# Side-chain swaps in a nanobody against a ubiquitin-like domain-containing protein

The target is a ubiquitin-like domain-containing protein from Macrostomum lignano.

Target sequence, possibly a single domain: MKLTILYLSKKTAIECTEDSYELLATKVAQEIGVPIAYQKLIYKGKSLHPGSLTEQGLKNNEKVMLIGSKAMDQSEADALSSIESIEKSIADLEIRLEIIREEFSDYSQGFVPTDLRHVFLRALTKRAASITSDAESCRSSLVALLGRSTSEFANRIRERRRNSLKLLDSLQAKAESLLADLLDDDEQATNSEAEDCTLD

Starting nanobody, numbered sequentially like the target: QVQLQESGGGLVQAGGSLRLSCAASGSLSSRTIMGWYRQAPGKEREQVAGILPGGSTFYADSVKGRFTISRDNDTVYLQMNSLKPEDTAVYYCAAYPLRGGRSYDSNYYWGQGTQVTVSS

The two are predicted to dock like this:
């Protein structure tokens, strides 16, 4: 399949040996210099998406418009690095919270040895509180990502920021609910025996 | 079936240091409580230190500030500093897998013990 890519008033002929968006995007990155992550390929007013190009209506010898930057400036690179780091941190917090919930389920079912129940419950409480603190740190970092640019890159960063804030809201609500349950159990456990060891 | 093997015991003068290691013969889940217990002659086995799922540690009051427990995968360590004659005991590694399920209780998995002797 031969295509003409229109980019900033230039025409570039690209040949795809397979009916694949991914191959097209790779060749566009190689020959035109717009990174795959920044490409927007427009065919007859619609964005192309991954998968079969012919199923999206693309035919041989047709024109596709490319929108995107060839180079990422330092400000854009910093923003991308920051949002990626924050997204990874949020994913880690979600995993940590789920582990704590599983451990609390083990505690609630009586699987924790009697002599360790007090230190176990206090450790879960400390870890859940740490999640709340770390989530607030992530929120502060997301707020600091505000830029004034109206570029397509900046719009994508704002969307990822918005999605991350939604995830943090959900995570913090879950962590606060868990903390409430842990504190209720700690009040009951205060009347327990076997406090020979203390959490460090 | 998990088997625990302690190492690093021996004879040391008061004020000295030893590092105990415990290796598991099988894979332990991250949801396993690991710890160290000790039994001195004529005394009951007592808890020394433990490390919980997620990495939180706890210590007996008699060893706090002198002993440090740590874990690297399926190996648990006990760094013992400022040793006293009262620390003389057989030290046992213990593992308690939290199953989160409906299995019948398994007991603690225990090592065979390693002797620590602290001379005055």
């Amino acid at each position: 399949m031969k295509l003409t890519i229109l980019y900033l008033s230039k025409k570039t002929a690209i040949e795809c040996t397979e009916d694949s968006y991914e191959l097209l995007a790779t060749k566009v990155a190689q020959e035109i210099g717009v990174p795959i992550a920044y490409q927007k390929l427009i065919y007859k007013g619609k964005s192309l998406h991954p998968g079969s190009l012919t199923e999206q209506g693309l035919k041989n010898n047709e024109k596709v418009m490319l929108i995107g930057s060839k180079a990422m400036d330092q400000s854009e690179a910093d923003a991308l690095s920051s949002i990626e780091s924050i997204e990874k941190s949020i994913a880690d917090l979600e995993i940590r919270l789920e582990i704590i919930r599983e451990e609390f389920s083990d505690y609630s079912q009586g699987f924790v040895p009697t002599d360790l129940r007090h230190v176990f419950l206090r450790a879960l409480t400390k870890r859940a509180a740490s999640i709340t603190s770390d989530a607030e740190s992530c929120r502060s970092s997301l707020v600091a990502l505000l830029g004034r640019s109206t570029s397509e890159f900046a719009n994508r960063i704002r969307e990822r920021r918005r999605n991350s804030l939604k995830l943090l809201d959900s995570l913090q609500a879950k962590a606060e609910s868990l903390l409430a349950d842990l504190l209720d159990d700690d009040e009951q456990a205060t009347n327990s025996e076997a406090e020979d060891c203390t959490l460090d | 079936q998990v088997q625990l093997q302690e190492s690093g015991g021996g004879l040391v003068q008061a004020g000295g240091s030893l590092r105990l290691s415990c290796a598991a013969s099988g894979s332990l889940s991250s949801r396993t409580i690991m710890g160290w217990y000790r039994q001195a002659p004529g005394k009951e086995r007592e808890q020394v230190a433990g490390i919980l799922p997620g990495g939180s540690t706890f210590y007996a009051d008699s060893v706090k500030g002198r002993f440090t427990i740590s874990r690297d995968n399926d190996t648990v360590y006990l760094q013992m500093n400022s040793l006293k004659p009262e620390d003389t005991a057989v030290y046992y590694c213990a593992a308690y897998p939290l199953r989160g399920g409906r299995s019948y209780d398994s007991n603690y998995y225990w090592g065979q013990g390693t002797q620590v002797t602290v001379s005055s």

All structures and changes in binding described here are computed predictions, not laboratory measurements.

## 1. Aspartate in place of Gly54

Our model estimates that aspartate in place of Gly54, in the binder's CDR2 loop, leaves binding about the same. Glycine only grazes target Glu103 and Arg127, whereas aspartate rests against Arg127 and forms a salt bridge. Hydrogen bonds appear elsewhere, but binder Arg31 loses its salt bridge to target Asp106, and binder Pro53 leaves target Phe120. Gains and losses may cancel, and the starting design remains the reference.

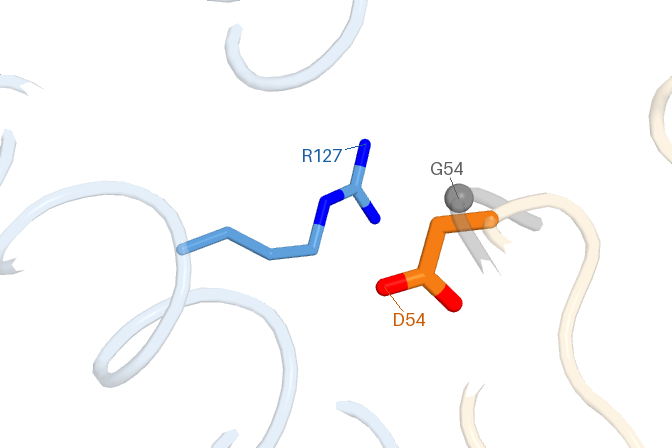
Aspartate in place of Gly54 beside target Arg127, with the old side chain gray, the new one orange and the target's residues blue. In every panel, a dashed line is a polar contact in that particular model; the text follows the consensus of the predictions, so the two can differ.

## 2. Tyrosine in place of Leu52

In the predictions, tyrosine in place of Leu52 appears to compromise binding severely. This CDR2 leucine lies against target Phe120, a hydrophobic pairing. The variant cannot be placed reliably on the target, so its contacts are unknown, but a larger, hydroxyl-tipped ring may not fit the same space. Leucine stays.

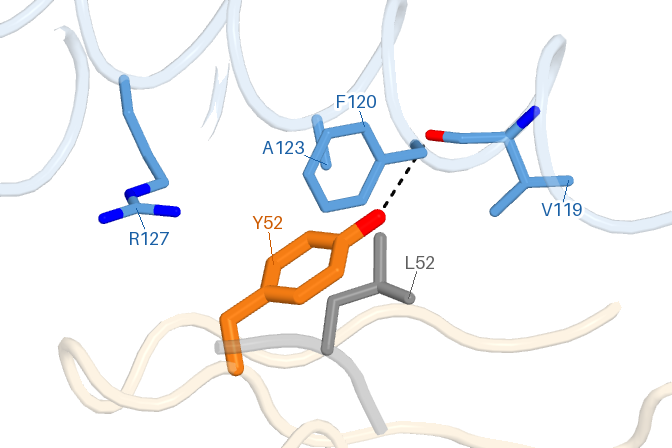
Tyrosine in place of Leu52, with target Val119, Phe120, Ala123 and Arg127.

## 3. Glutamate in place of Pro53

Glutamate in place of Pro53 is expected to weaken the complex. In the reference, this CDR2 proline nestles against target Glu103 and Phe120; the variant has no dependable binding geometry. Repulsion from Glu103 could contribute, as could the loss of a ring that stiffens the loop. The swap is discarded.

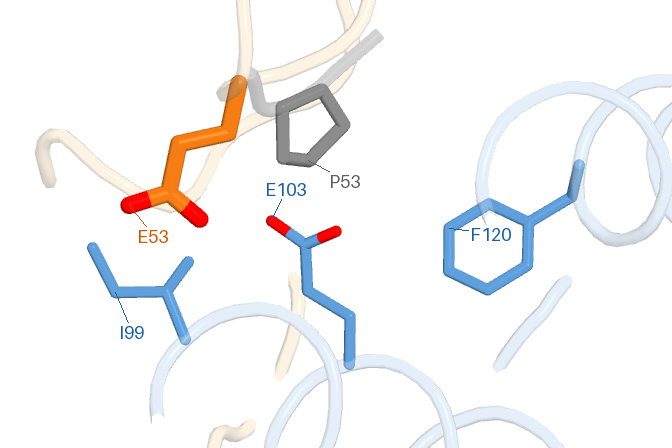
Glutamate in place of Pro53, with target Ile99, Glu103 and Phe120.

## 4. Lysine in place of Pro53

The model suggests that lysine in place of Pro53 leaves affinity lower than before. A positive charge might complement target Glu103, yet no convincing arrangement emerges. Since both charges fare worse, the likelier explanation is the loss of proline's compact, rigid shape beside target Phe120. Proline is retained.

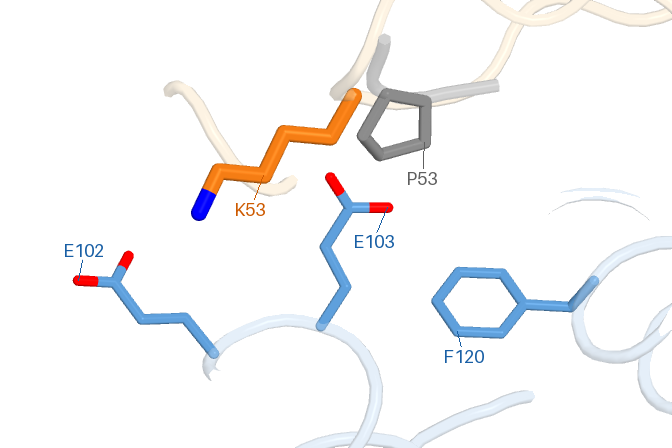
Lysine in place of Pro53, with target Glu102, Glu103 and Phe120.

## 5. Tryptophan in place of Phe58

For predicted binding, tryptophan in place of Phe58 is unfavorable. The CDR2 phenylalanine covers a nonpolar patch formed by target Leu116, Val119 and Cys197. Tryptophan is also aromatic but may be too bulky here, although the variant's placement is too uncertain to show a clash. The reference is unchanged.

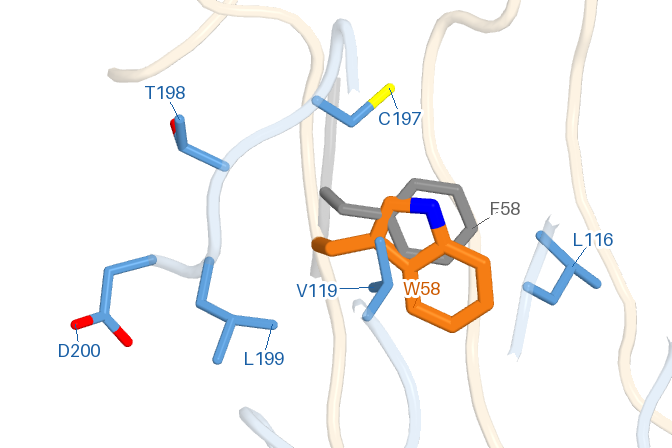
Tryptophan in place of Phe58, with target Leu116, Val119 and Cys197 through Asp200.

## 6. Phenylalanine in place of Ser56

With phenylalanine in place of Ser56, in CDR2, computed affinity is neither appreciably gained nor lost. Serine skims target Ala123, Arg127 and Leu199, while the new ring settles on Ala123. That gain may be offset elsewhere: binder Thr57 loses its backbone hydrogen bond with target Asp200, and binder Gln47 and Pro53 part from target Cys197 and Phe120, respectively. Serine stays.

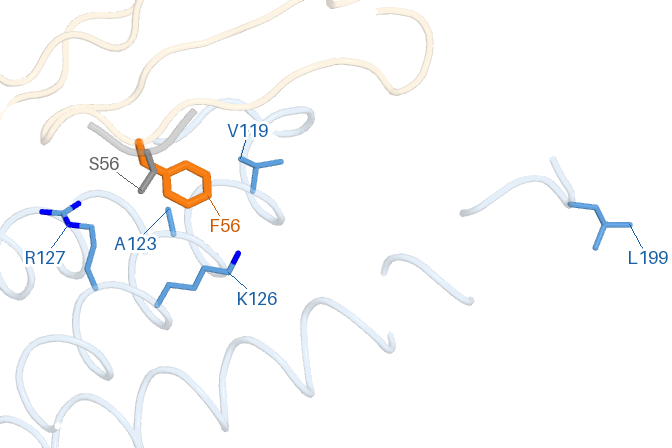
Phenylalanine in place of Ser56, with target Ala123, Lys126, Arg127 and Leu199.

## 7. Valine in place of Phe58 and asparagine in place of Leu98

Our model estimates that valine in place of Phe58, together with asparagine in place of Leu98, diminishes binding. In the reference, Phe58 covers its nonpolar patch, and Leu98, in CDR3, meets target Asp106, Val112 and Phe120. The variant yields no trustworthy complex. Shrinking one side chain or making the other polar could each cost hydrophobic contact, so neither can be singled out. Both swaps are dropped.

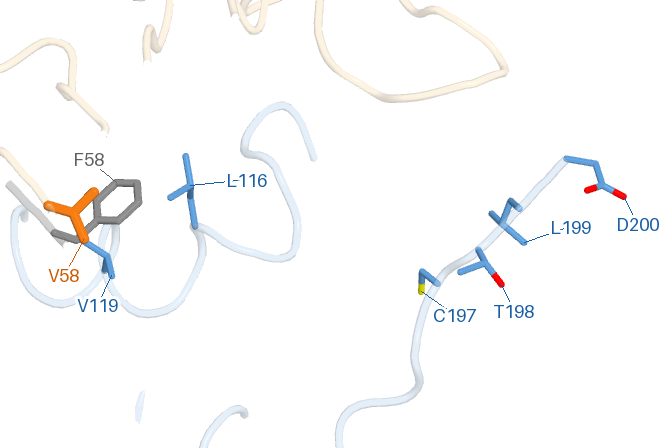
Valine in place of Phe58, with target Leu116, Val119, Cys197 and Leu199.

## 8. Glutamate in place of Phe58

According to the calculations, glutamate in place of Phe58 appears roughly neutral. Of the ring's target partners, glutamate keeps only Leu116, and the binder shifts. Binder Ile33 trades target Leu116 for Val112, and binder Gln47 trades target Cys197 for Asp115, among other changes. This repositioning may compensate for the missing ring, suggesting that an aromatic residue is not essential here. The reference keeps Phe58.

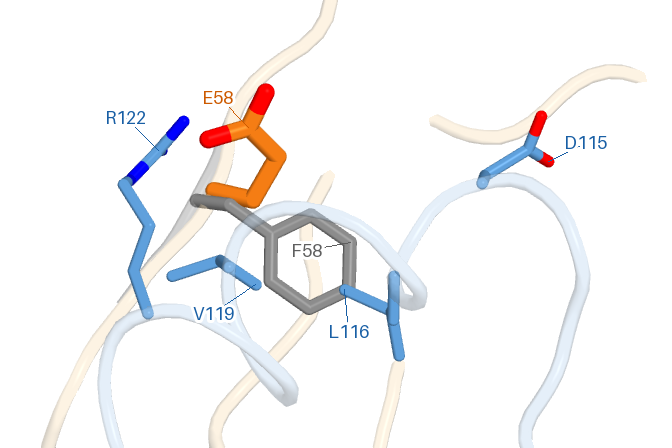
Glutamate in place of Phe58, with the old binder laid onto the new pose beside target Asp115, Leu116, Val119 and Arg122.

## 9. Glycine in place of Tyr96

Glycine in place of Tyr96 is expected to weaken the complex greatly. This CDR3 tyrosine leans on target Pro113 and hydrogen-bonds to the backbone of target Phe111. Glycine has no side chain for either role and may also loosen the loop, though the modelled complex is too uncertain to confirm this. The swap is rejected.

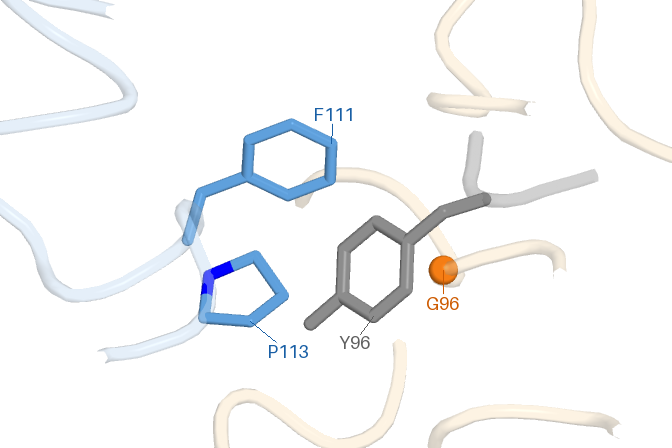
Glycine in place of Tyr96, with target Phe111 and Pro113.

## 10. Isoleucine in place of Tyr96

The model suggests that isoleucine in place of Tyr96 leaves affinity higher than before. Isoleucine maintains contact with target Pro113 while giving up the hydrogen bond to target Phe111. Set beside the glycine result, this implies that nonpolar bulk matters more than the hydroxyl, although the contacts alone do not explain the improvement. This variant becomes the reference.

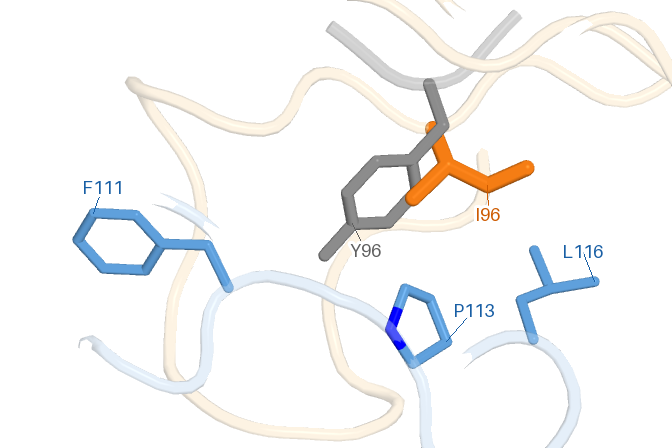
Isoleucine in place of Tyr96, with target Phe111, Pro113 and Leu116.

## 11. Aspartate in place of Ile33

For modelled binding, aspartate in place of Ile33 is strongly unfavorable. The CDR1 isoleucine sits against target Leu116 and Phe120, and without it the model finds no credible fit. A carboxylate here would probably have to shed water against hydrophobic residues that offer no compensating charge. Isoleucine stays.

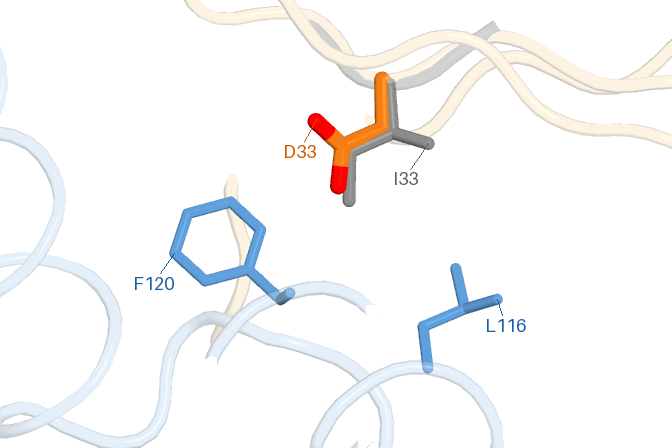
Aspartate in place of Ile33, with the variant laid onto the earlier design's pose beside target Leu116 and Phe120.

## 12. Isoleucine in place of Leu52

With isoleucine in place of Leu52, predicted affinity falls. Both isomers touch target Phe120. The variant adds a hydrogen bond from the binder's Pro53 backbone to target Arg127, and binder Tyr104 meets target Phe111 as binder Leu98 leaves it. These exchanges do not clearly explain the decline; branching nearer the backbone may simply fit less well. The swap is not kept.

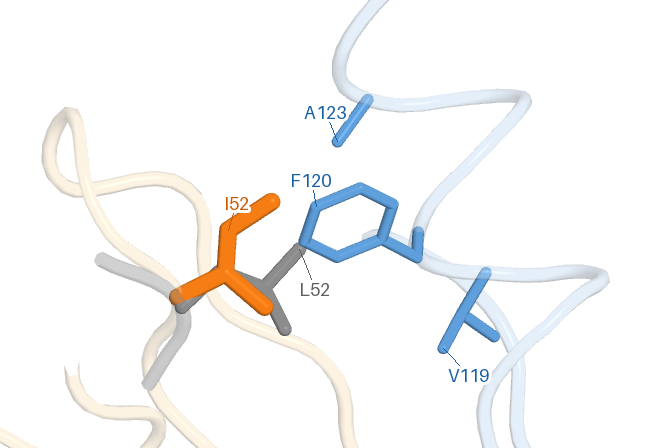
Isoleucine in place of Leu52, with target Val119, Phe120 and Ala123.

## 13. Methionine in place of Leu52

Our model estimates that methionine in place of Leu52 diminishes binding sharply. The variant's position on the target is unresolved, so contact with target Phe120 cannot be judged. With tyrosine, isoleucine and methionine all faring worse, the site seems to prefer leucine's particular shape over hydrophobicity in general. Leucine remains.

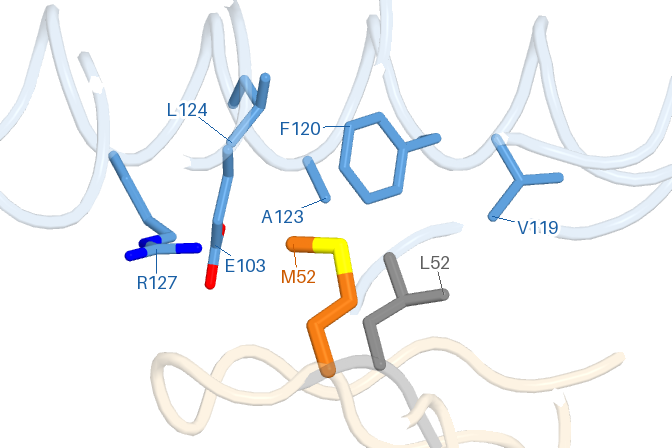
Methionine in place of Leu52, with target Val119, Phe120, Ala123 and Leu124.

## 14. Asparagine in place of Asp105

In the predictions, asparagine in place of Asp105 appears essentially neutral. The CDR3 aspartate hydrogen-bonds to both the backbone and side chain of target Thr114, whereas asparagine merely brushes Thr114 and neighboring Pro113. Binder Arg31 also loses packing against target Glu102. The hydrogen bonds seem to add little, perhaps because water can replace them. The reference stands.

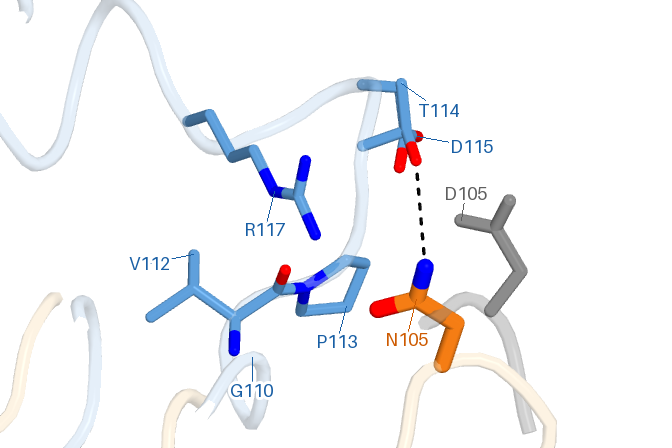
Asparagine in place of Asp105, with target Pro113, Thr114, Asp115 and Arg117.

## 15. Phenylalanine in place of Ile96

Phenylalanine in place of Ile96 is expected to strengthen the complex. The ring keeps contact with target Pro113 and also reaches Leu116, plausibly burying more nonpolar surface. Binder Gln47 and Arg99 gain packing against target Leu116 and Phe111, respectively, and binder Tyr108 exchanges a hydrogen bond to target Asp115 for one to the Phe111 backbone. This variant is carried forward as the reference.

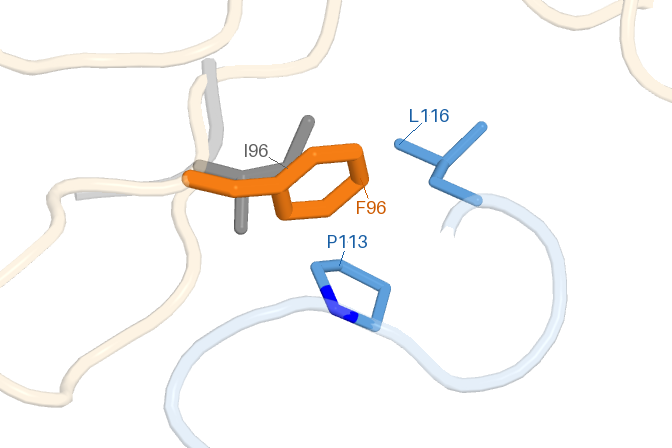
Phenylalanine in place of Ile96, with target Pro113 and Leu116.

## 16. Proline in place of Arg99 and glutamate in place of Asp105

The model suggests that proline in place of Arg99, combined with glutamate in place of Asp105, leaves affinity higher than before. Arginine hydrogen-bonds to target Gln109 and touches Phe111; proline gives up that bond and lies against both Asp106 and Phe111. Binder position 105 has no persistent target contact in either design. Elsewhere, the binder's Pro53 backbone gains a hydrogen bond to target Arg127, while binder Arg31 loses its salt bridge to target Asp106.

Proline may steady CDR3 in a suitable shape, but neither swap is tested alone, so the credit belongs to the pair. Both enter the reference.

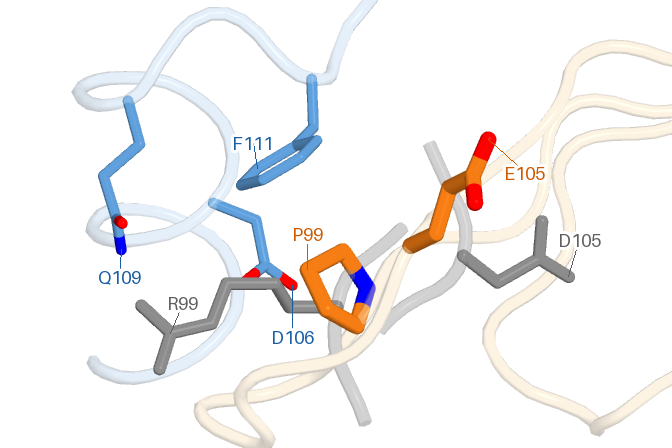
Proline in place of Arg99 and glutamate in place of Asp105, with target Asp106, Gln109 and Phe111.

## 17. Phenylalanine in place of Leu98

For computed binding, phenylalanine in place of Leu98 is strongly unfavorable. Leucine contacts target Asp106, Phe111 and Phe120; the ring keeps both phenylalanines but exchanges Asp106 for Val112. Although binder Arg31 regains its salt bridge to Asp106, binder Pro99 loses its packing and binder Gln47 leaves target Leu116. The larger side chain may push the adjoining loop out of position. The swap is discarded.

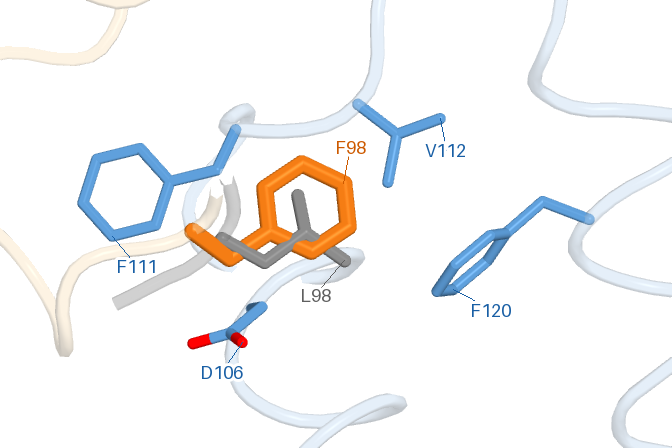
Phenylalanine in place of Leu98, with target Asp106, Phe111, Val112 and Phe120.

## The final design and what the predictions favor

The best design overall is variant 16: QVQLQESGGGLVQAGGSLRLSCAASGSLSSRTIMGWYRQAPGKEREQVAGILPGGSTFYADSVKGRFTISRDNDTVYLQMNSLKPEDTAVYYCAAFPLPGGRSYESNYYWGQGTQVTVSS

It carries phenylalanine in place of Tyr96, proline in place of Arg99 and glutamate in place of Asp105, all in CDR3. Its predicted binding is far better than that of the starting design, and its interface is modelled with moderate confidence.

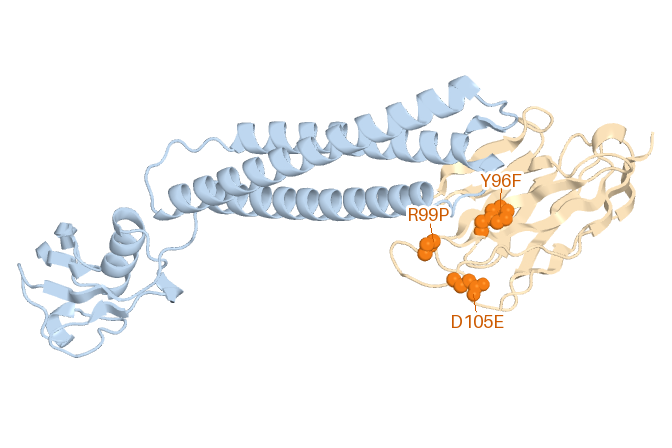
The whole final complex, with the target pale blue, the binder pale orange and the side chains that differ from the start as orange spheres.

The predictions favor a closely fitted hydrophobic center over target Phe111, Pro113, Leu116 and Phe120. On the binder, this means nonpolar Ile33, leucine at positions 52 and 98, proline at 53, and a substantial nonpolar side chain at 96, where phenylalanine is the best of those tried. Pro99 and Glu105 are favored as a pair. Binder Phe58 covers an adjoining patch, though glutamate is tolerated there with a shift in pose.

Polar contacts surround this center. Binder Arg31 pairs with target Glu102, framework residues Tyr37 and Gln47 hydrogen-bond to target Asp115, and the binder backbone at Thr57, Tyr59 and Asp61 bonds to the target backbone at Asp200, Thr198 and Asp196. These binder positions are never varied, so their importance is untested. Adding a salt bridge at 54, adding a ring at 56 or removing hydrogen bonds at 105 makes little predicted difference.

The predictions argue against a charge at binder position 53, an acid at 33, removal of the side chain at 96, extra aromatic bulk at 52, 58 or 98, and even conservative replacements for Leu52.